The starting design was a 93-residue minibinder, modelled against the mitochondrial 10 kDa heat shock protein. All structures and binding effects described here are computational predictions, not measurements.

Target sequence: MAGQAFRKFLPLFDRVLVERSAAETVTKGGIMLPEKSQGKVLQATVVAVGSGSKGKGGEIQPVSVKVGDKVLLPEYGGTKVVLDDKDYFLFRDGDILGKYVD

Starting design: SPLIERLAIRVFEFLVEALKENPLSEVFNLENIERLRNVIEEVGIPDDEFDDAYVIEEEDENGRPYLVLQMRVEGYVIRHFIFGDRVEFVIQQ

A model of the two together, with the target as the first chain:
Amino acid sequence: MAGQAFRKFLPLFDRVLVERSAAETVTKGGIMLPEKSQGKVLQATVVAVGSGSKGKGGEIQPVSVKVGDKVLLPEYGGTKVVLDDKDYFLFRDGDILGKYVD
Amino acid sequence: SPLIERLAIRVFEFLVEALKENPLSEVFNLENIERLRNVIEEVGIPDDEFDDAYVIEEEDENGRPYLVLQMRVEGYVIRHFIFGDRVEFVIQQ
């Protein structure tokens, strides 16, 4: 519902700030994966959310995710934002492909 | 672009008034964010046309905080700088 800032960064409206998961460099069996085999990581964790989008009736529809959710990102899009020397990405809530649930 | 310039000016006018009514820390409270949404809509740009929209807090050369509202739309980046006593903006391509 309400927007939540992160590291002095506040996404507006239906934007969501995410942190991409670290690429896996070791298999579960302990085998090191070469960097070439590590494709773009599309899993991310939500770190900040905007207040949502406006419906046609004027009501605010909150974003579909909350801080802490694990999400699947599209292959393209998003704006890179660097905060405290770490990369984050800003996406529209509607462009996030899905979220992982327990 | 006349539409982008109109957007920047209308948002500038909104921010000037918001700064008269609020301390810097409250310019982007929930109520004012919704007022900003309405200003943008009145210009005629749906909020889903923006590639990004966010506020970030920065510090000037004297360590005093100020806010930056960034909106990216139609290949332009519009930045409004909100200081304790004034607002400035730039439009970049």

Residues below belong to the binder unless marked as the target's. The first strand paired with the target's backbone, Ala53, Val55 and Glu57 hydrogen bonding to target Leu12, Leu10 and Lys8. On the second helix, Ile33, Arg37 and Ile40 gathered around target Phe13, while Asn38 and Glu41 engaged target Lys54. The loop between helix and strand offered its backbone to target Arg15 and Arg92. This design was the first baseline, which any mutant that ranked better would replace.

## Mutant 1: positions 49 and 54

Changing Glu49 to Val and Tyr54 to Arg sent computed binding sharply down. Loop residue Glu49 had only grazed target Arg92, while Tyr54 on the strand had rested against target Phe9. The mutant could not be placed reliably, so lost aromatic packing is only a possible cause.

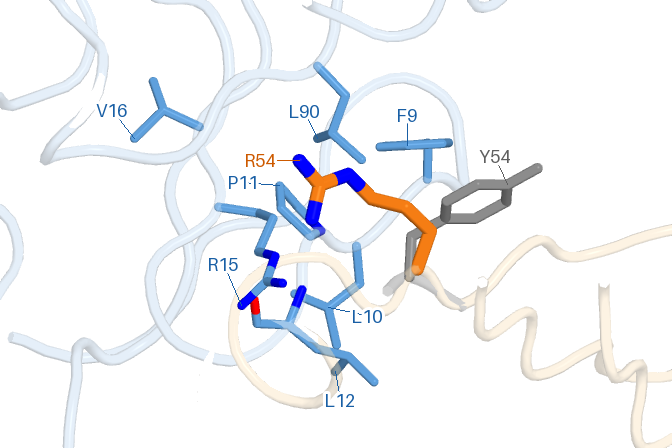
Tyr54 to Arg is overlaid on the earlier pose near target Phe9 and Pro11, with the old side chain gray, the new one orange and target residues blue. Here and below, any dashes link polar atoms that lie close in one sampled model; the text follows the consensus of the predictions, so the two can differ.

## Mutant 2: positions 33 and 59

With Ile33 to Asn and Glu59 to Asp, the design ranked worse. Ile33 had packed against target Leu12 and Phe13, whereas Asn merely brushed target Leu10. A polar amide probably suited this hydrophobic patch poorly. Asp59 also lost a faint contact with target Lys8, and Glu57 lost its salt bridge there.

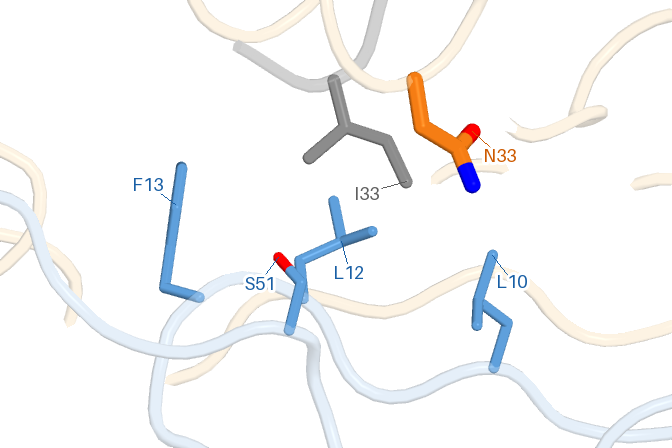
Ile33 to Asn is shown with target Leu10, Leu12 and Phe13.

## Mutant 3: positions 47 and 50

Asp47 to Thr with Phe50 to Asn was expected to reduce affinity greatly. Both original loop residues had bonded to target Arg15 through their backbones, and Asp47 had touched target Phe13. The substitutions may have reshaped the loop, but no dependable pose emerged.

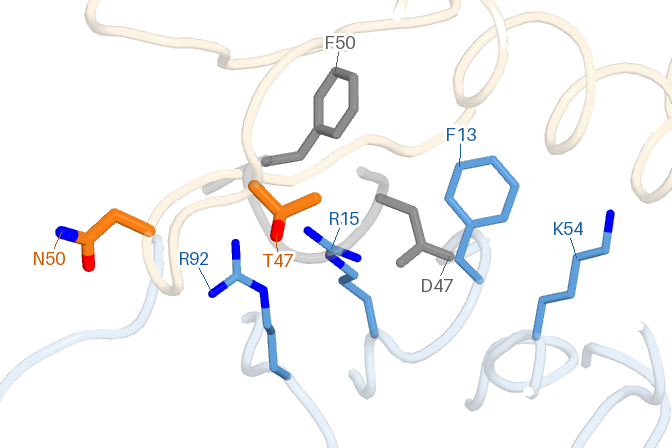
Asp47 to Thr and Phe50 to Asn are overlaid on the earlier pose near target Phe13, Arg15 and Arg92.

## Mutant 4: positions 47, 53 and 74

Asp47 to Glu, Ala53 to Leu and Glu74 to Arg were together computed to be favorable. The longer Glu47 formed a salt bridge with target Arg15, despite approaching the like charge of target Asp14. Leu53 kept the backbone pairing and packed against target Phe13 and Arg15, plausibly covering more surface than Ala had on target Leu12 and Phe13. Position 74 made no lasting contact. Elsewhere, Glu59 gained a salt bridge to target Lys8. All three substitutions entered the baseline, their separate contributions unknown.

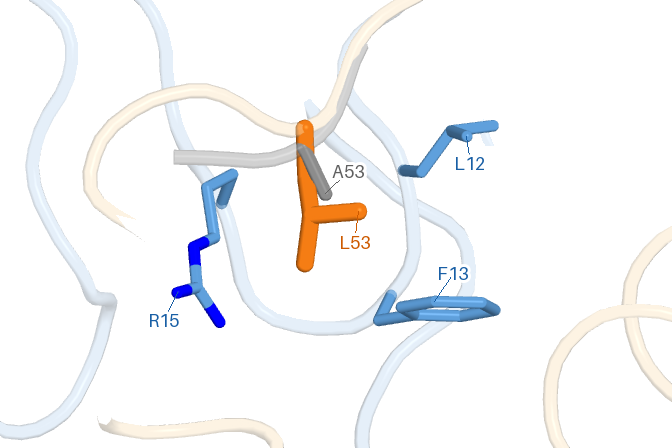
Ala53 to Leu is shown with target Leu12, Phe13 and Arg15.

## Mutant 5: positions 36, 47 and 53

Computed binding went down with Leu36 to Ile, Glu47 to Asp and Leu53 to Val. Asp47 made salt bridges to both target Arg15 and Arg92 but left target Phe13, which Ile36 also scarcely reached. Val53 traded packing on target Arg15 for target Leu12. The extra charge pairing apparently did not compensate for thinner packing.

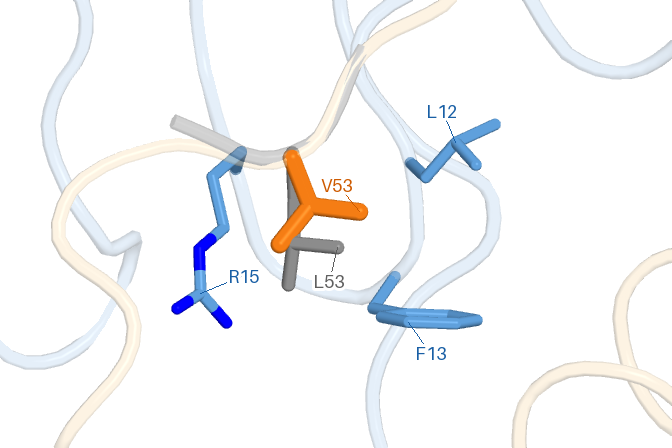
Leu53 to Val is shown with target Leu12, Phe13 and Arg15.

## Mutant 6: positions 34, 56 and 59

The combination of Glu34 to Tyr, Ile56 to Glu and Glu59 to Asp ranked far worse. Tyr34 still lay against target Ile60, but its helix neighbors Arg37 and Asn38 lost hydrogen bonds to target Gly52 and Lys54. Glu56 stayed marginal to the interface, though strands generally favor Ile over Glu. The shorter Asp59 lost the salt bridge to target Lys8.

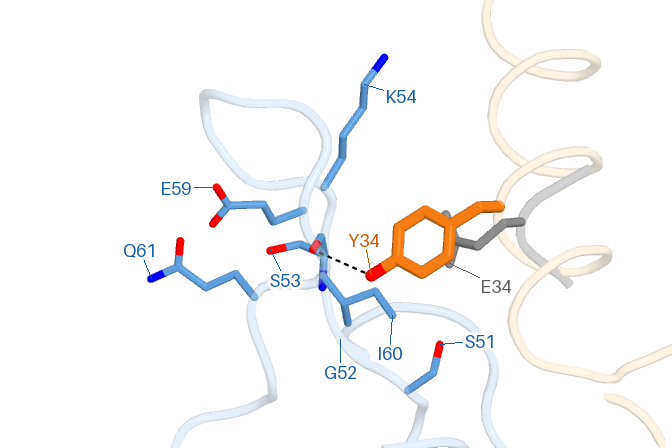
Glu34 to Tyr is shown with target Gly52, Lys54 and Ile60.

## Mutant 7: positions 30, 50 and 59

Leu30 to Arg, Phe50 to Lys and Glu59 to Asn were jointly computed to be unfavorable. Arg30 and Asn59 made no lasting contacts, while Lys50 added a backbone bond to target Arg92. Perhaps more telling, Leu36 and Glu47 both slipped off target Phe13.

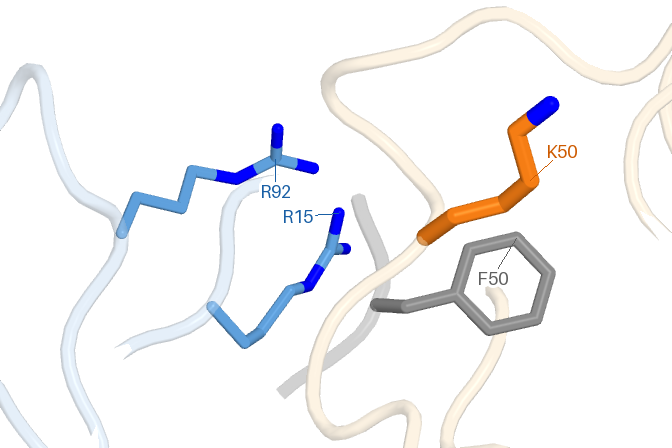
Phe50 to Lys is shown with target Arg15 and Arg92.

## Mutant 8: positions 50 and 53

Computed binding fell steeply with Phe50 to Leu and Leu53 to Lys. Leu50 preserved its backbone bond. Lys53 found a salt bridge with target Asp14 but put positive charge beside target Arg15, which lost both its bonds to Glu47. Repulsion may have outweighed the new pairing.

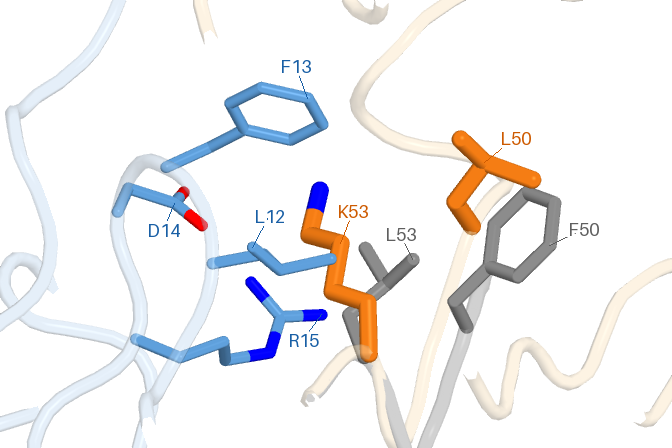
Leu53 to Lys and Phe50 to Leu are shown with target Phe13, Asp14 and Arg15.

## Mutant 9: positions 50, 55 and 57

A mutant carrying Phe50 to Tyr, Val55 to Ile and Glu57 to Leu ranked much worse. Val55 had packed against target Leu12, and Glu57 had formed a salt bridge with target Lys8, which Leu cannot do. With no trustworthy pose, the cause stayed open.

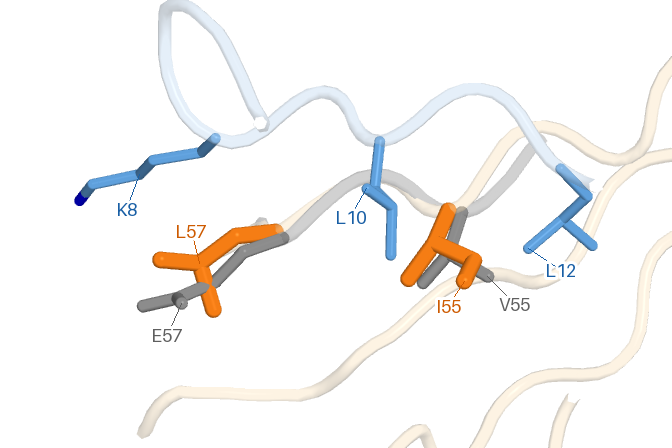
Val55 to Ile and Glu57 to Leu are overlaid on the earlier pose near target Lys8, Leu10 and Leu12.

## Mutant 10: positions 40 and 47

Ile40 to Pro with Glu47 to Ser was expected to reduce affinity substantially. Both positions lost target Phe13, and Ser47 kept only its backbone bond to target Arg15. Proline lacks the amide hydrogen a helix needs, which may explain why Leu36, Asn38 and Glu41 lost contacts too.

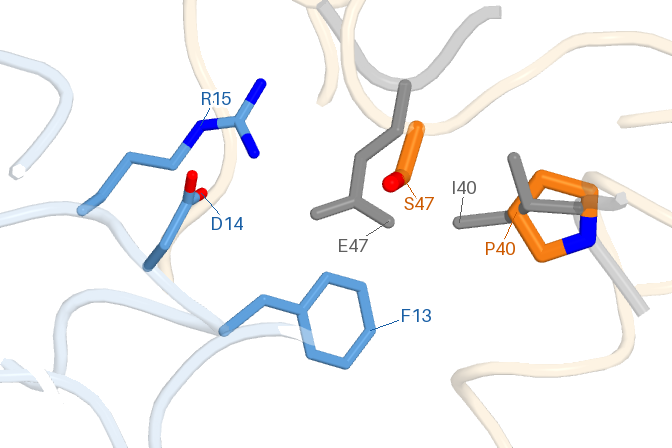
Glu47 to Ser and Ile40 to Pro are shown with target Phe13, Asp14 and Arg15.

## Mutant 11: positions 33, 53 and 59

Ile33 to Trp, Leu53 to Tyr and Glu59 to Ala were computed to be highly unfavorable as a set. Ile33 and Leu53 had both touched target Phe13, so two large rings may have crowded that site, and Ala59 could not pair with target Lys8. The modelled complex was too uncertain to confirm either explanation.

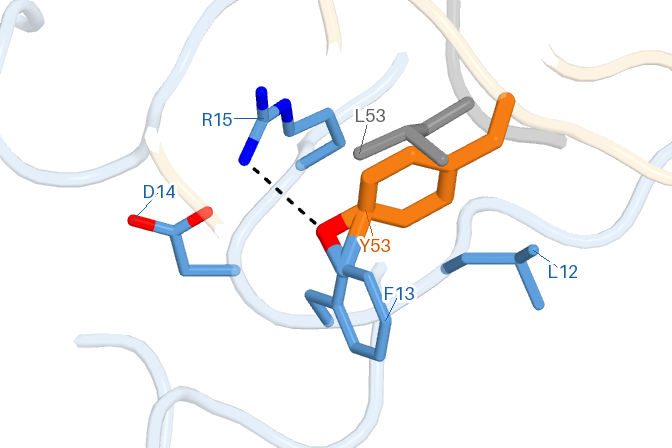
Leu53 to Tyr is shown with target Leu12, Phe13 and Arg15.

## Mutant 12: positions 50 and 56

Under Phe50 to Leu and Ile56 to Phe, computed binding went down. Phe56 packed against target Phe9, which Ile had only skimmed, and the loop gained bonds to target Arg92. Asp51 lost its backbone bond to target Thr79 and Glu59 its salt bridge, but this exchange did not clearly explain the decline.

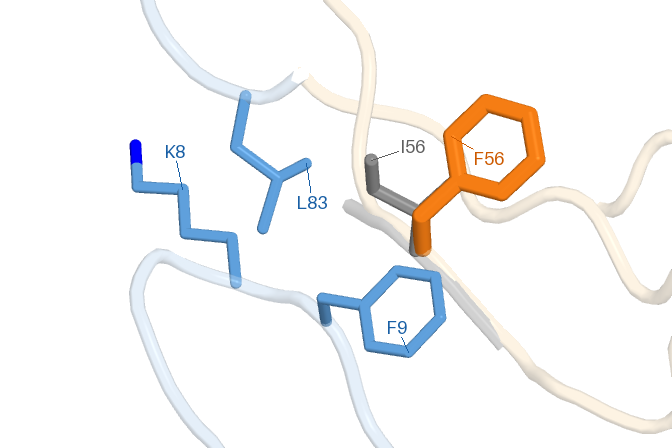
Ile56 to Phe is shown with target Lys8, Phe9 and Leu83.

## Mutant 13: positions 34 and 47

Pairing Glu34 to Phe with Glu47 to Gln ranked far worse. Phe34 stayed on target Ile60. Gln47 kept its packing and replaced the salt bridge to target Arg15 with a neutral hydrogen bond. These modest changes did little to explain so large a drop, although both mutants with a ring at position 34 had now fared badly.

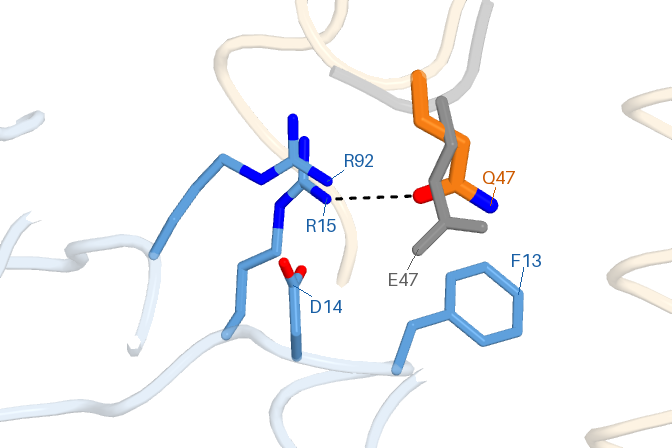
Glu47 to Gln is shown with target Phe13, Asp14 and Arg15.

## Mutant 14: positions 50 and 59

Phe50 to Tyr and Glu59 to Lys left computed binding about the same, and neither was kept. Tyr50 retained the backbone bond to target Arg15. Lys59 lost the salt bridge to target Lys8, and Glu47 lost its own to target Arg15, suggesting that neither bridge was essential.

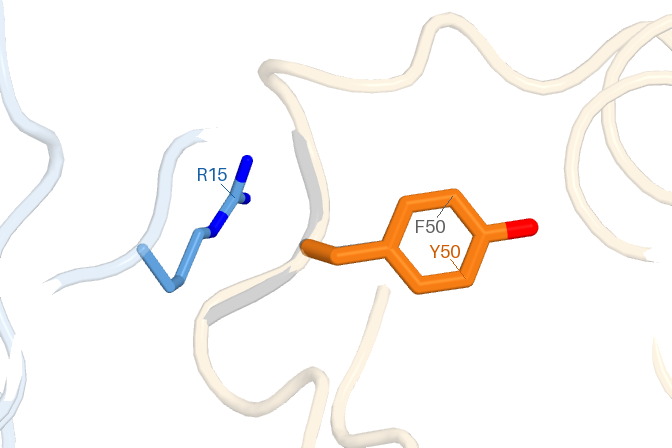
Phe50 to Tyr is shown with target Arg15.

## Mutant 15: positions 37, 52 and 55

A large fall in computed binding followed Arg37 to Trp, Asp52 to Leu and Val55 to Gly. Trp37 still touched target Phe13 and Lys54 but lost target Ser53 and the hydrogen bond to target Gly52. Gly55 kept its backbone pairing, with no side chain to cover target Leu12. New packing of Leu52 on target Thr79 apparently could not offset this.

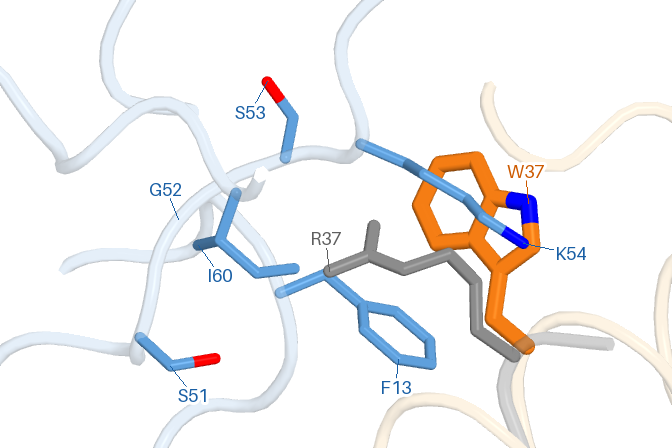
Arg37 to Trp is shown with target Phe13, Gly52, Ser53 and Lys54.

## Mutant 16: positions 48, 54 and 55

Together, Asp48 to Gln, Tyr54 to Trp and Val55 to Phe were expected to reduce affinity. Gln48 and Trp54 kept their partners, target Arg92 and Phe9, and Phe55 extended its packing to target Met1 and Leu10. Glu41 lost its salt bridge to target Lys54, perhaps because the added bulk shifted the helix.

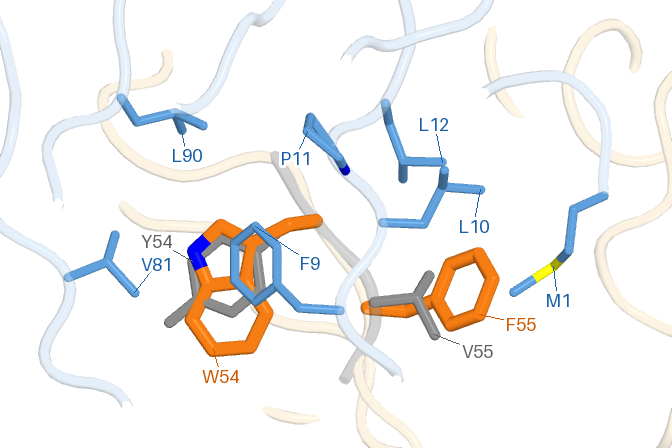
Val55 to Phe and Tyr54 to Trp are shown with target Met1, Phe9, Leu10 and Leu12.

## Mutant 17: positions 55 and 57

The design with Val55 to Ala and Glu57 to Gln ranked worse. Both backbone bonds survived, but Ala55 no longer reached target Leu12, and target Lys8 lost its salt bridges to positions 57 and 59. Backbone pairing seemed to need side-chain support.

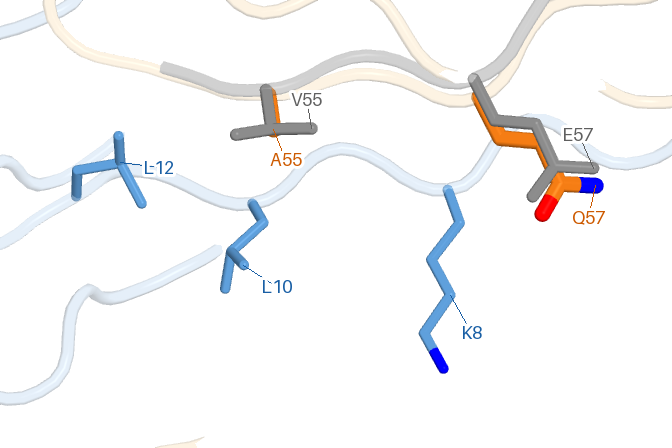
Val55 to Ala and Glu57 to Gln are shown with target Lys8, Leu10 and Leu12.

## Mutant 18: positions 5 and 81

Computed binding went up with Glu5 to Arg and Phe81 to Tyr, and both joined the baseline. Neither position, on the first helix and third strand respectively, contacted the target consistently before or after, and Glu47 lost its salt bridge to target Arg15. The contacts did not explain the gain, which may have come through the binder's own fold or charge.

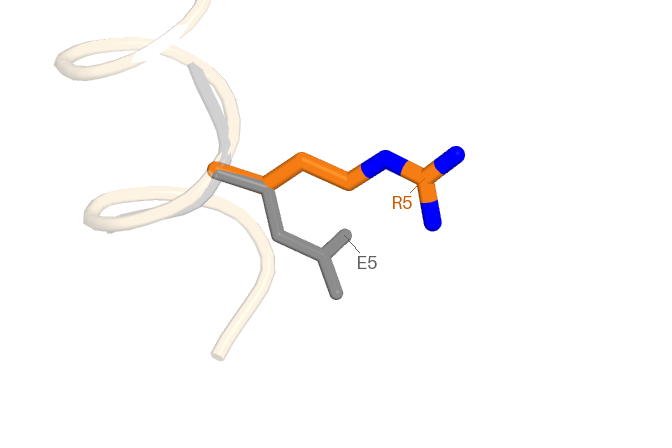
Glu5 to Arg is shown, with no target residue near enough to draw.

## Mutant 19: positions 2 and 54

With Pro2 to Phe and Tyr54 to Phe, the ranking was essentially unchanged, so the baseline stood. Position 2 remained outside the interface. Phe54 lay against target Phe9 as Tyr had, suggesting that the hydroxyl was dispensable.

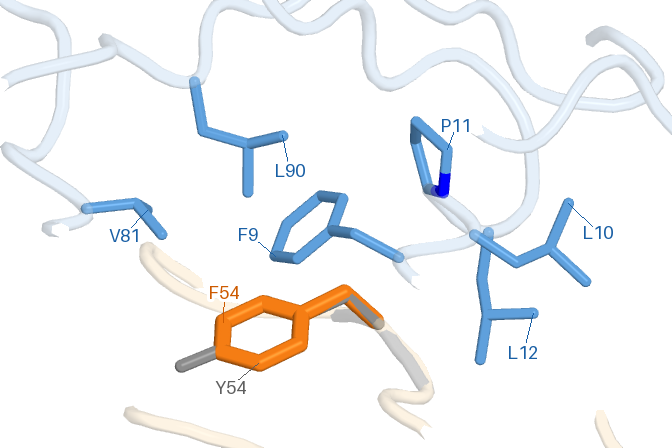
Tyr54 to Phe is shown with target Phe9, Leu10 and Pro11.

Mutant 18 was the best design overall, carrying Glu5 to Arg, Asp47 to Glu, Ala53 to Leu, Glu74 to Arg and Phe81 to Tyr. It ranked far better than the starting design, and its interface was predicted with confidence.

Final design: SPLIRRLAIRVFEFLVEALKENPLSEVFNLENIERLRNVIEEVGIPEDEFDDLYVIEEEDENGRPYLVLQMRVRGYVIRHYIFGDRVEFVIQQ

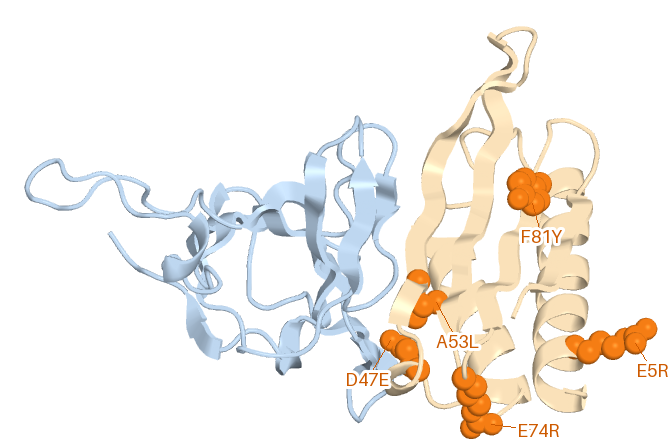
The final complex is shown with the target pale blue, the binder pale orange and side chains that differ from the start as orange spheres.

Because substitutions came in groups, preferences at single positions remain inferences. The predictions favor a strand paired with target Lys8, Leu10 and Leu12, carrying Leu at 53, Tyr or Phe at 54, Val at 55 and Glu at 57. They favor enclosing target Phe13 with the aliphatic Ile33, Leu36, Ile40 and Leu53, helped by Glu47. An intact helix should present Arg37, Asn38 and Glu41 to the target's Gly52 to Lys54 stretch, and the loop should offer its backbone to target Arg15. The salt bridges from positions 47 and 59 appear optional.

The predictions argue against proline in that helix, a polar residue at 33, positive charge at 53 or 54, large rings at 33, 34, 37 or 53, and either shrinking or enlarging Val55. Extra salt bridges did not rescue computed binding when packing around target Phe13 was lost.